# Reading a nanobody interface, one mutation at a time

The target is a DUF2251 domain-containing protein from Bacillota, and the binder is a nanobody of 118 residues. Residues are numbered sequentially along each chain, not by an antibody scheme.

Target sequence: MMTKNHESKKELNNFLIDAISPDERWLVIFEDDGETGYLYFCSYNSDNQKYKILDHLWIYNQIKPAIQECNFVNIVWSHDSTKVCLVVDGECWGILDIKIKRKLAAPRKENSIKTIERIKWDNGLTRSDGDELRTI

Starting nanobody: QVQLQESGGGLVQAGGSLRLSCAASGTFDISSAMGWYRQAPGKERELVAGISLIGRPKYADSVKSRFTISRDNAKNTVYLQMNSLKPEDTAVYYCAALDLLLGRKRYWGQGTQVTVSS

Modelled complex:
């Protein structure tokens, strides 16, 4: 039946964080729904604080340790609002590049994730990186 | 601050159906993970169904295939369609939303009674 240590199976355990772009045009949300991690790309209306999901990036289907056990989970925007990344414990797990309309998830092996190299953040993505990012 | 308002509860015979609604409102515009809990008299509150922001559902084993959770992000509303109701589904049903980031607080509605008669 149930064990004394499985109370989390009976609770909402979704992990959610978000970040509005510096130019207030965009919103990015990271969600782990208890199994799968996604980064959502949204248009954002700062006048009424509403948003519309335009696209998403699949980050993982499971990880170990669970996202709740990580020390830092942050969404980091570039100052010019042209790109954004998910940073987990100092590692880049995904990049959305709005300027060239590309999205790139970090390579995954089993339940672990290898960081995206810093050069892809510093220089931006290329047309050969990842998949097309839907914008308006 | 989030406010949750449930509706759609009531009395129904076994085998019947009900649809619960929960509208979220308040000072934040970003939806949280949302779901439904239930509590029968003398029992602990239990998760019935949850739904992710993109609409991926999860269910307690006791309601799987009979209940369907869905959400309308434009209306900030989550729904629970309950089919093939059984007397053991009788409970107060609570809408819940998970606070982003800070302390993982849950916000609760006031609850709506569902009573399934034999």
């Amino acid at each position: 039946m149930m064990t004394k240590n499985h109370e989390s199976k009976k609770e909402l355990n979704n992990f959610l964080i978000d970040a509005i772009s510096p130019d207030e045009r965009w919103l990015v949300i990271f969600e782990d729904d208890g199994e799968t991690g996604y980064l959502y790309f949204c248009s954002y209306n700062s006048d009424n604080q509403k948003y519309k999901i335009l696209d998403h990036l699949w980050i993982y289907n499971q990880i170990k340790p669970a996202i709740q056990e990580c020390n830092f989970v942050n969404i980091v925007w570039s100052h010019d609002s042209t790109k954004v990344c998910l940073v987990v414990d100092g590692e880049c797990w995904g990049i959305l590049d709005i300027k060239i309309k590309r999205k790139l998830a970090a390579p995954r092996k089993e339940n672990s994730i290898k960081t995206i190299e810093r050069i892809k953040w510093d220089n931006g993505l290329t047309r050969s990186d990842g998949d097309e990012l839907r914008t308006i | 601050q989030v406010q949750l308002q449930e509706s759609g509860g009531g009395l129904v015979q076994a085998g019947g159906s009900l649809r619960l609604s929960c509208a979220a409102s308040g000072t934040f515009d970003i939806s949280s993970a949302m779901g439904w809990y239930r509590q029968a008299p003398g029992k602990e509150r239990e998760l019935v169904a949850g739904i992710s922001l993109i609409g991926r559902p999860k269910y307690a084993d006791s309601v799987k295939s009979r209940f369907t959770i869905s959400r309308d992000n434009a209306k900030n509303t989550v729904y629970l369609q309950m089919n093939s109701l059984k007397p053991e589904d009788t409970a107060v049903y609570y809408c819940a939303a998970l606070d982003l980031l800070l302390g993982r607080k849950r916000y609760w509605g006031q609850g709506t009674q569902v009573t399934v008669s034999s």

The starting design leans on the target with all three CDRs and some framework. In CDR2, Leu53 lies against the target's Ile29 and Tyr40, while Arg56 pairs with the target's Asp33. In CDR3, Leu98 and Leu100 cover the target's Leu12, Asn14 and Leu16. Framework Tyr37 hydrogen-bonds to the target's Glu11.

Structures and outcomes here are all computed: each effect is a structure prediction model's view of the interface, and no experiment has confirmed any of them.

Each candidate is compared with the template, the best design so far, and replaces it only if predicted to be better.

## 1. R56T

Q: What happens when CDR2 residue Arg56 becomes threonine?

A: Predicted affinity is lower, so the template stays. Arg56 forms a salt bridge with the target's Asp33, hydrogen-bonds to its Thr36 and rests on its Tyr38. Thr56 has no reliably modelled placement, so its own contacts can't be read. The likely reason is charge: threonine has none to offer Asp33.

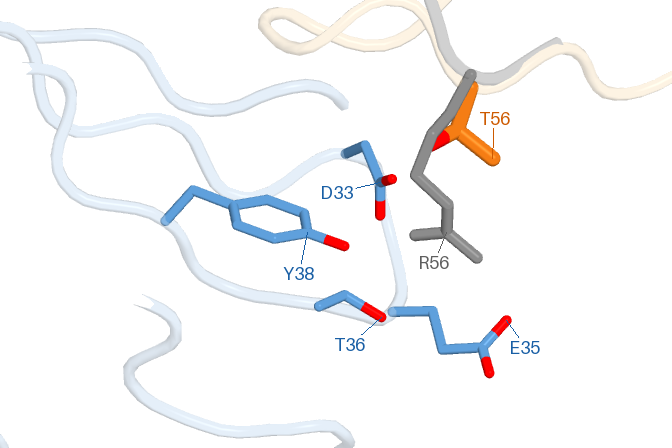
R56T, with the old side chain in gray, the new one in orange and the target's Asp33, Glu35, Thr36 and Tyr38 in blue. These views use one predicted model apiece and draw its polar contacts as dashes; a bond that most other predictions lack is treated as absent in the text.

## 2. L101R

Q: How does the interface respond to arginine in place of Leu101, in CDR3?

A: The modelled interface improves, and L101R joins the template. Leu101 has no lasting contact with the target, whereas Arg101 forms a salt bridge with the target's Asp18. Nearby, the binder's Arg104 now rests on the target's Phe15. Opposite charges meeting at Asp18 probably account for the gain.

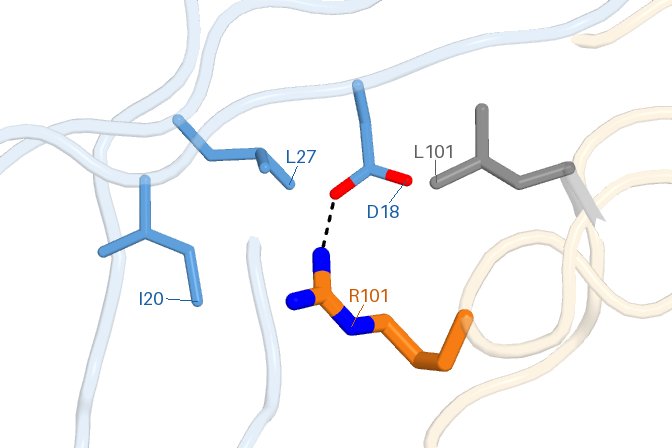
L101R beside the target's Asp18, Ile20 and Leu27.

## 3. D29T/S32F

Q: What do two CDR1 mutations, D29T and S32F, do together?

A: The predicted effect is positive, and both are carried forward. Yet the mutated positions don't explain it: Thr29 loses Asp29's salt bridge with the target's Lys50, and residue 32 only grazes the target's Leu16 before and after. The gains are next door, where Ile30 reaches the target's Ile20 and Ser31 hydrogen-bonds to its Asp18 and touches its Ile29.

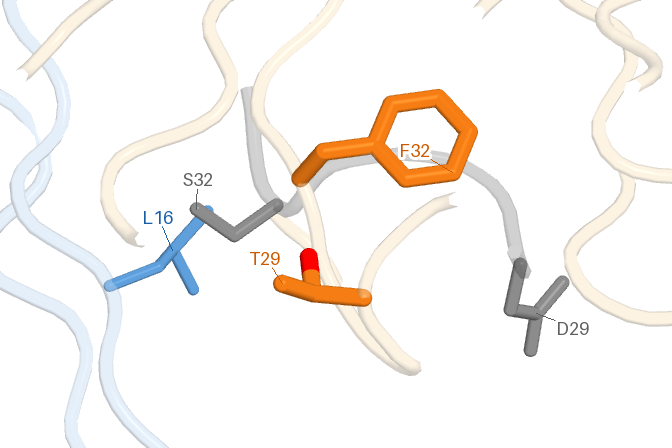
D29T/S32F near the target's Leu16.

## 4. S31M/F32H/G35A/I54V

Q: What follows from changing three CDR1 positions (S31M, F32H, G35A) and one in CDR2 (I54V)?

A: Predicted binding is much weaker, and the template is kept. Met31 loses Ser31's contacts with the target's Asp18 and Ile29. The other three gain some: His32 settles on the target's Leu16, Ala35 on its Leu12, and Val54 keeps Tyr40 while adding Ile53. Nonpolar Met31 cannot replace the serine's hydrogen bond, which may contribute, but the contacts don't explain so large a drop.

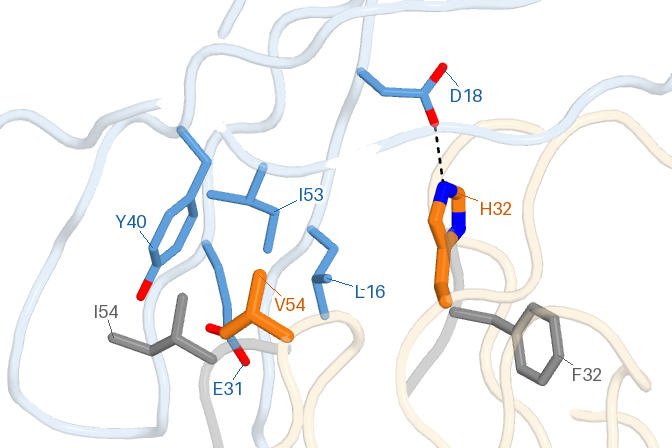
I54V and F32H, with the target's Leu16, Asp18, Glu31, Tyr40 and Ile53.

## 5. S31I/F32G/A33P

Q: And what if CDR1 takes S31I, F32G and A33P at once?

A: Predicted affinity is essentially unchanged, so the template stays. Ile31 gives up the Asp18 hydrogen bond, but its backbone now bonds to the target's Tyr51. Gly32 drops a glancing touch on Leu16. Pro33 covers the target's Leu12, Asn14 and Leu16, where Ala33 met only Asn14. Gains and losses may simply cancel.

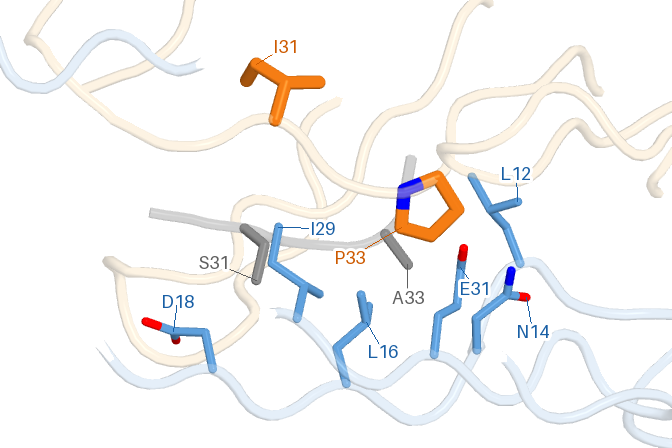
A33P and S31I, with the target's Leu12, Asn14, Leu16, Asp18, Ile29 and Glu31.

## 6. A33P/S52F/I54S/R106L

Q: What is the combined effect of A33P in CDR1, S52F and I54S in CDR2, and R106L in CDR3?

A: The candidate is expected to enhance affinity, and it becomes the template. The binder shifts on the target, and Pro33 now meets Leu16. Phe52 spreads over the target's Asn13, Asn14, Glu31 and Asp33, which Ser52 hardly reached. Ser54 hydrogen-bonds to Asp33 through its side chain, and to Glu31 and Tyr40 through its backbone. Leu106 sits on Leu12 but loses Arg106's salt bridge with Glu11. Phe52's larger surface may help, though no single mutation can be credited.

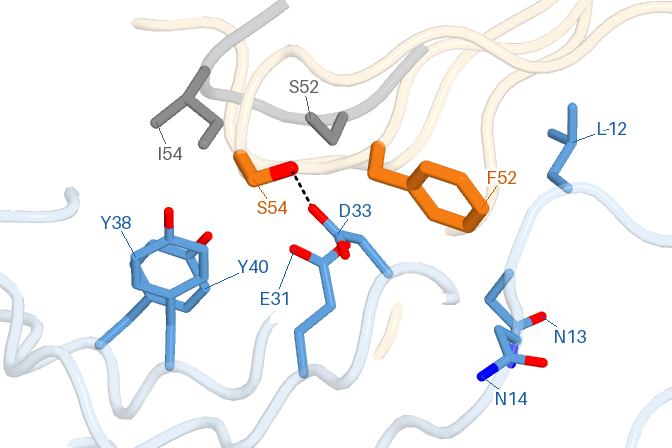
I54S and S52F, with the target's Leu12, Asn13, Asn14, Glu31, Asp33, Tyr38 and Tyr40.

## 7. S31Y/L98I

Q: Does the template respond to S31Y in CDR1 with L98I in CDR3?

A: The predicted effect is neutral, and the template is unchanged. Tyr31 keeps the backbone hydrogen bond to the target's Tyr51 and lies on Lys52 and Ile53. Ile98 touches the target's Leu12, Asn13 and Leu16, where Leu98 touched only Asn13. Leucine and isoleucine are alike in size and polarity, which fits the small effect.

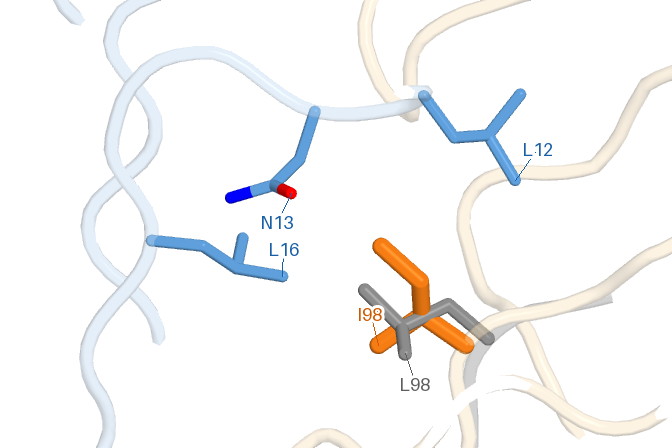
L98I beside the target's Leu12, Asn13 and Leu16.

## 8. R56F/K58Y/L100R/R104V

Q: What comes of R56F and K58Y in CDR2 alongside L100R and R104V in CDR3?

A: The modelled interface deteriorates severely, and the template stays. In the template, Arg56 pairs with the target's Glu35, Lys58 hydrogen-bonds to the backbone of Glu11, Leu100 covers Leu16 and Ile29, and Arg104 pairs with Asp18. None of the four replacements is placed reliably. Phe56 and Val104 carry no charge for those acidic partners, a plausible part of the loss.

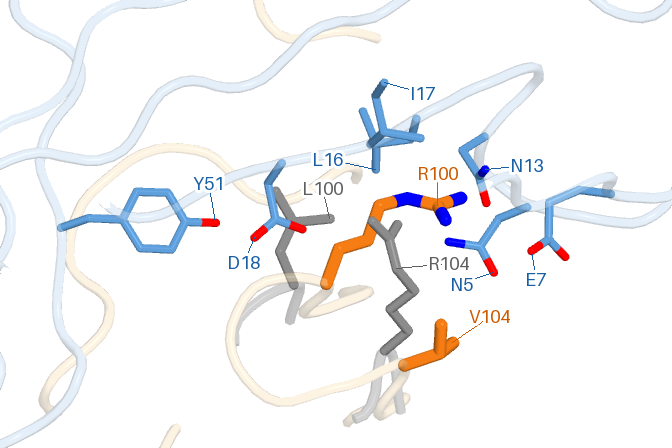
L100R and R104V, with the target's Asn5, Glu7, Asn13, Leu16, Ile17, Asp18 and Tyr51.

## 9. F32L/G35L/K58D/R101I

Q: How does the design fare with F32L and G35L in CDR1, K58D in CDR2 and R101I in CDR3?

A: Predicted affinity is far lower, and nothing is carried forward. Leu32 still meets the target's Tyr51, and Leu35 gains Leu12. Asp58 loses Lys58's hydrogen bond to the backbone of Glu11 and rests on Leu12 instead. Ile101 swaps the target's Ile20 and Tyr44 for Leu27. A negative Asp58 near the target's Glu11 may be unfavorable, but the four effects can't be separated.

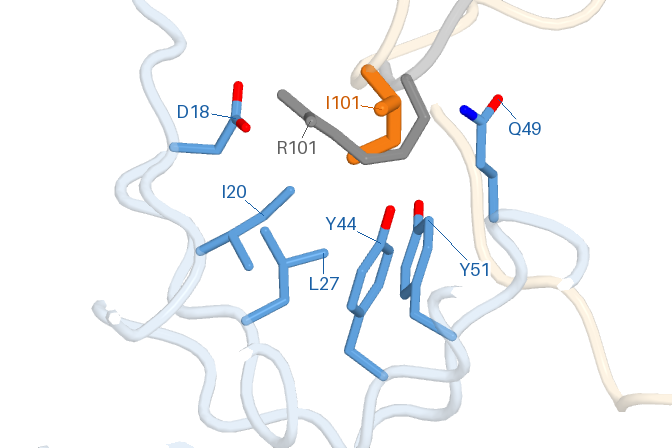
R101I, with the target's Asp18, Ile20, Leu27, Tyr44, Gln49 and Tyr51.

## 10. F32G/R104W/L106V

Q: What do F32G in CDR1 and R104W and L106V in CDR3 bring about?

A: Predicted binding is stronger, and all three enter the template. Trp104 gives up Arg104's salt bridge with the target's Asp18 but hydrogen-bonds to that residue and covers Leu16, Ile29 and Tyr51. Gly32 trades side-chain contact with Tyr51 for a backbone hydrogen bond to it, while Val106 loses contact with Leu12. Tryptophan's broad aromatic surface is a likely contributor, though not an isolated one.

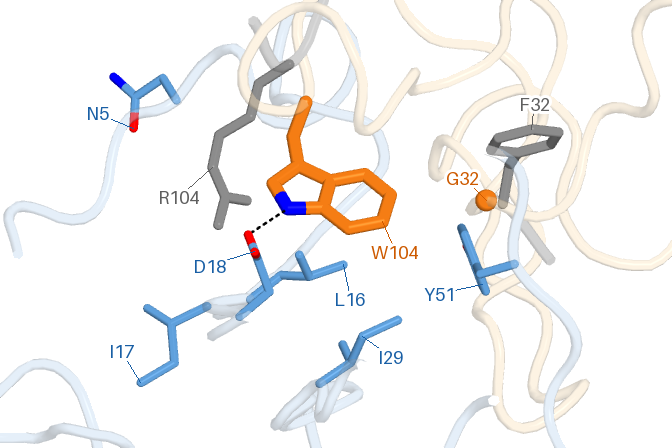
R104W and F32G, with the target's Asn5, Leu16, Ile17, Asp18, Ile29 and Tyr51.

## 11. A97T/W104K

Q: What is the effect of two CDR3 mutations, A97T and W104K?

A: The candidate is expected to reduce affinity sharply, so the template stays. Residue 97 merely brushes the target's Leu12 either way. Lys104 loses the firm contacts of Trp104, only skimming the target's Thr3, Leu16, Ile17 and Asp18. Lysine has no aromatic surface to replace the tryptophan's, which probably matters here.

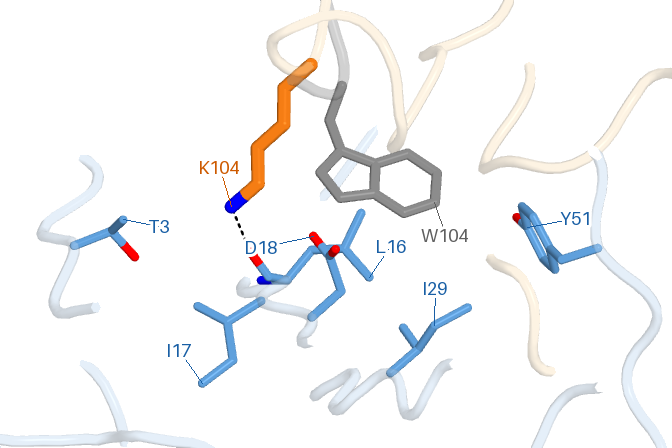
W104K, with the target's Thr3, Leu16, Ile17, Asp18, Ile29 and Tyr51.

## 12. S31A/F52M/L53I/R56M

Q: What happens with S31A in CDR1 and F52M, L53I and R56M in CDR2?

A: The predicted effect is strongly negative, and the template is retained. Ala31 keeps only the backbone hydrogen bond to the target's Tyr51. Met52 still touches Glu31 and Asp33 but leaves Asn13 and Asn14. The binder's Ile53 keeps every contact of Leu53 and adds the target's Ile53. Met56 has no lasting contact; being uncharged, it cannot keep Arg56's salt bridge with Glu35, a probable part of the loss.

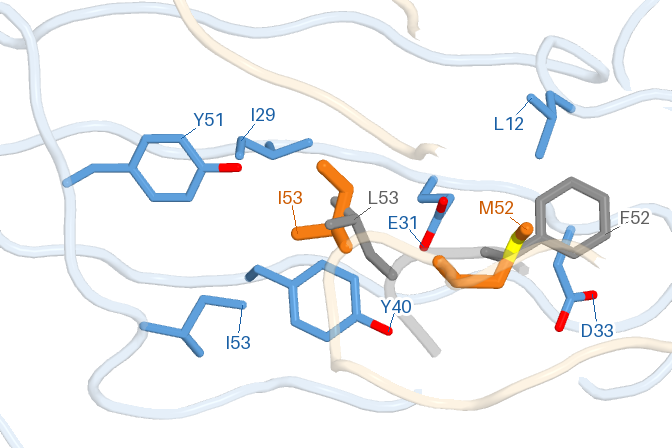
L53I and F52M, with the target's Leu12, Ile29, Glu31, Asp33, Tyr40, Tyr51 and Ile53.

## 13. F52S/L100F/R101G/W104R

Q: How does the interface take F52S in CDR2 with L100F, R101G and W104R in CDR3?

A: It deteriorates greatly in the model, and the template holds. The binder shifts. Phe100 takes over the target residues Trp104 had covered: Leu16, Asp18, Ile29 and Tyr51. Arg104, however, has only fleeting contacts, as does Ser52, and Gly101 loses Arg101's hold on Gln49. One new aromatic ring may not make up for two lost ones.

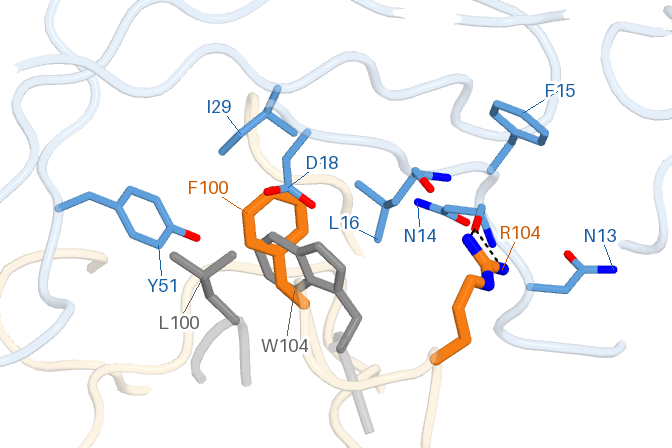
L100F and W104R, with the target's Asn13, Asn14, Phe15, Leu16, Asp18, Ile29 and Tyr51.

## 14. P33A/F52I/S54I/W104R

Q: What results from P33A in CDR1, F52I and S54I in CDR2, and W104R in CDR3?

A: Predicted affinity is much lower, and the template stays. None of the new side chains has a trustworthy position, so only the losses can be discussed: Pro33 on the target's Leu16, Phe52 on Asn13 and Asn14, Ser54's hydrogen bond to Asp33, and Trp104's contacts around Asp18. Nonpolar Ile54 cannot form that side-chain hydrogen bond, one possible factor among several.

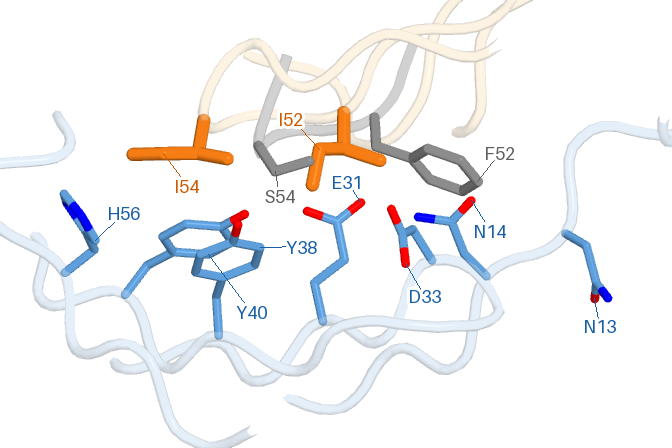
F52I and S54I, with the target's Asn13, Asn14, Glu31, Asp33, Tyr38, Tyr40 and His56.

## 15. S31W/F52Q

Q: What do S31W in CDR1 and F52Q in CDR2 do as a pair?

A: Predicted binding is far weaker, and neither mutation is kept. Trp31 only skims the target's Tyr51, losing Ser31's hydrogen bonds. Gln52 gains a hydrogen bond to the backbone of Leu12 and still touches Asp33, but leaves Asn13, Asn14 and Glu31. Losing Phe52's aromatic surface may cost more than the new bond returns.

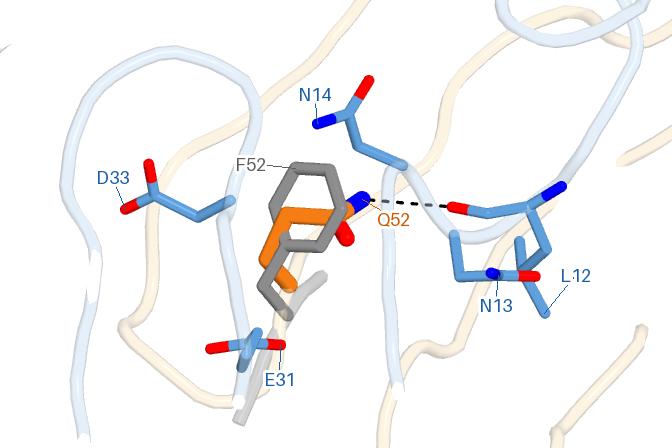
F52Q, with the target's Leu12, Asn13, Asn14, Glu31 and Asp33.

## The final design

The best design is the candidate from trial 10, whose predicted affinity is far higher than that of the start.

Final nanobody: QVQLQESGGGLVQAGGSLRLSCAASGTFTISGPMGWYRQAPGKERELVAGIFLSGRPKYADSVKSRFTISRDNAKNTVYLQMNSLKPEDTAVYYCAALDLRLGWKVYWGQGTQVTVSS

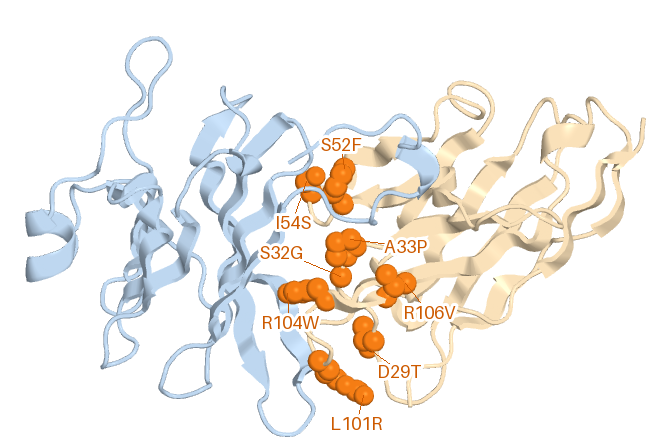
The whole complex, target in pale blue and binder in pale orange, with side chains that differ from the start as orange spheres.

## What this target wants from a binder

The predictions favor a positive side chain at binder position 56, facing the target's Asp33 and Glu35. Arg56 has the clearest support: threonine alone lowers predicted affinity, and phenylalanine and methionine appear only in much weaker combinations. Lys58 also looks worth keeping, though tyrosine and aspartate were tried only in mixtures.

Large aromatic side chains are favored at 52 and 104. Phe52 covers the target's Asn13, Asn14, Glu31 and Asp33; Trp104 covers Leu16, Asp18, Ile29 and Tyr51. Every later replacement of either comes with a large predicted loss, always alongside other mutations.

Arginine at 101 beats leucine on its own, although its contact moves from Asp18 to Gln49 as the design changes. Small, polar Ser54 suits the spot by Asp33, and Ser31 suits Tyr51, though isoleucine and tyrosine at 31 appear in neutral combinations. Pro33 and Gly32 fit the final interface without isolated proof. Position 98 seems to accept leucine or isoleucine.

What to avoid, on these predictions, is removing the charge at 56 or trading away the aromatic surface at 52 or 104. New contacts alone are a poor guide: several much weaker candidates gained some too.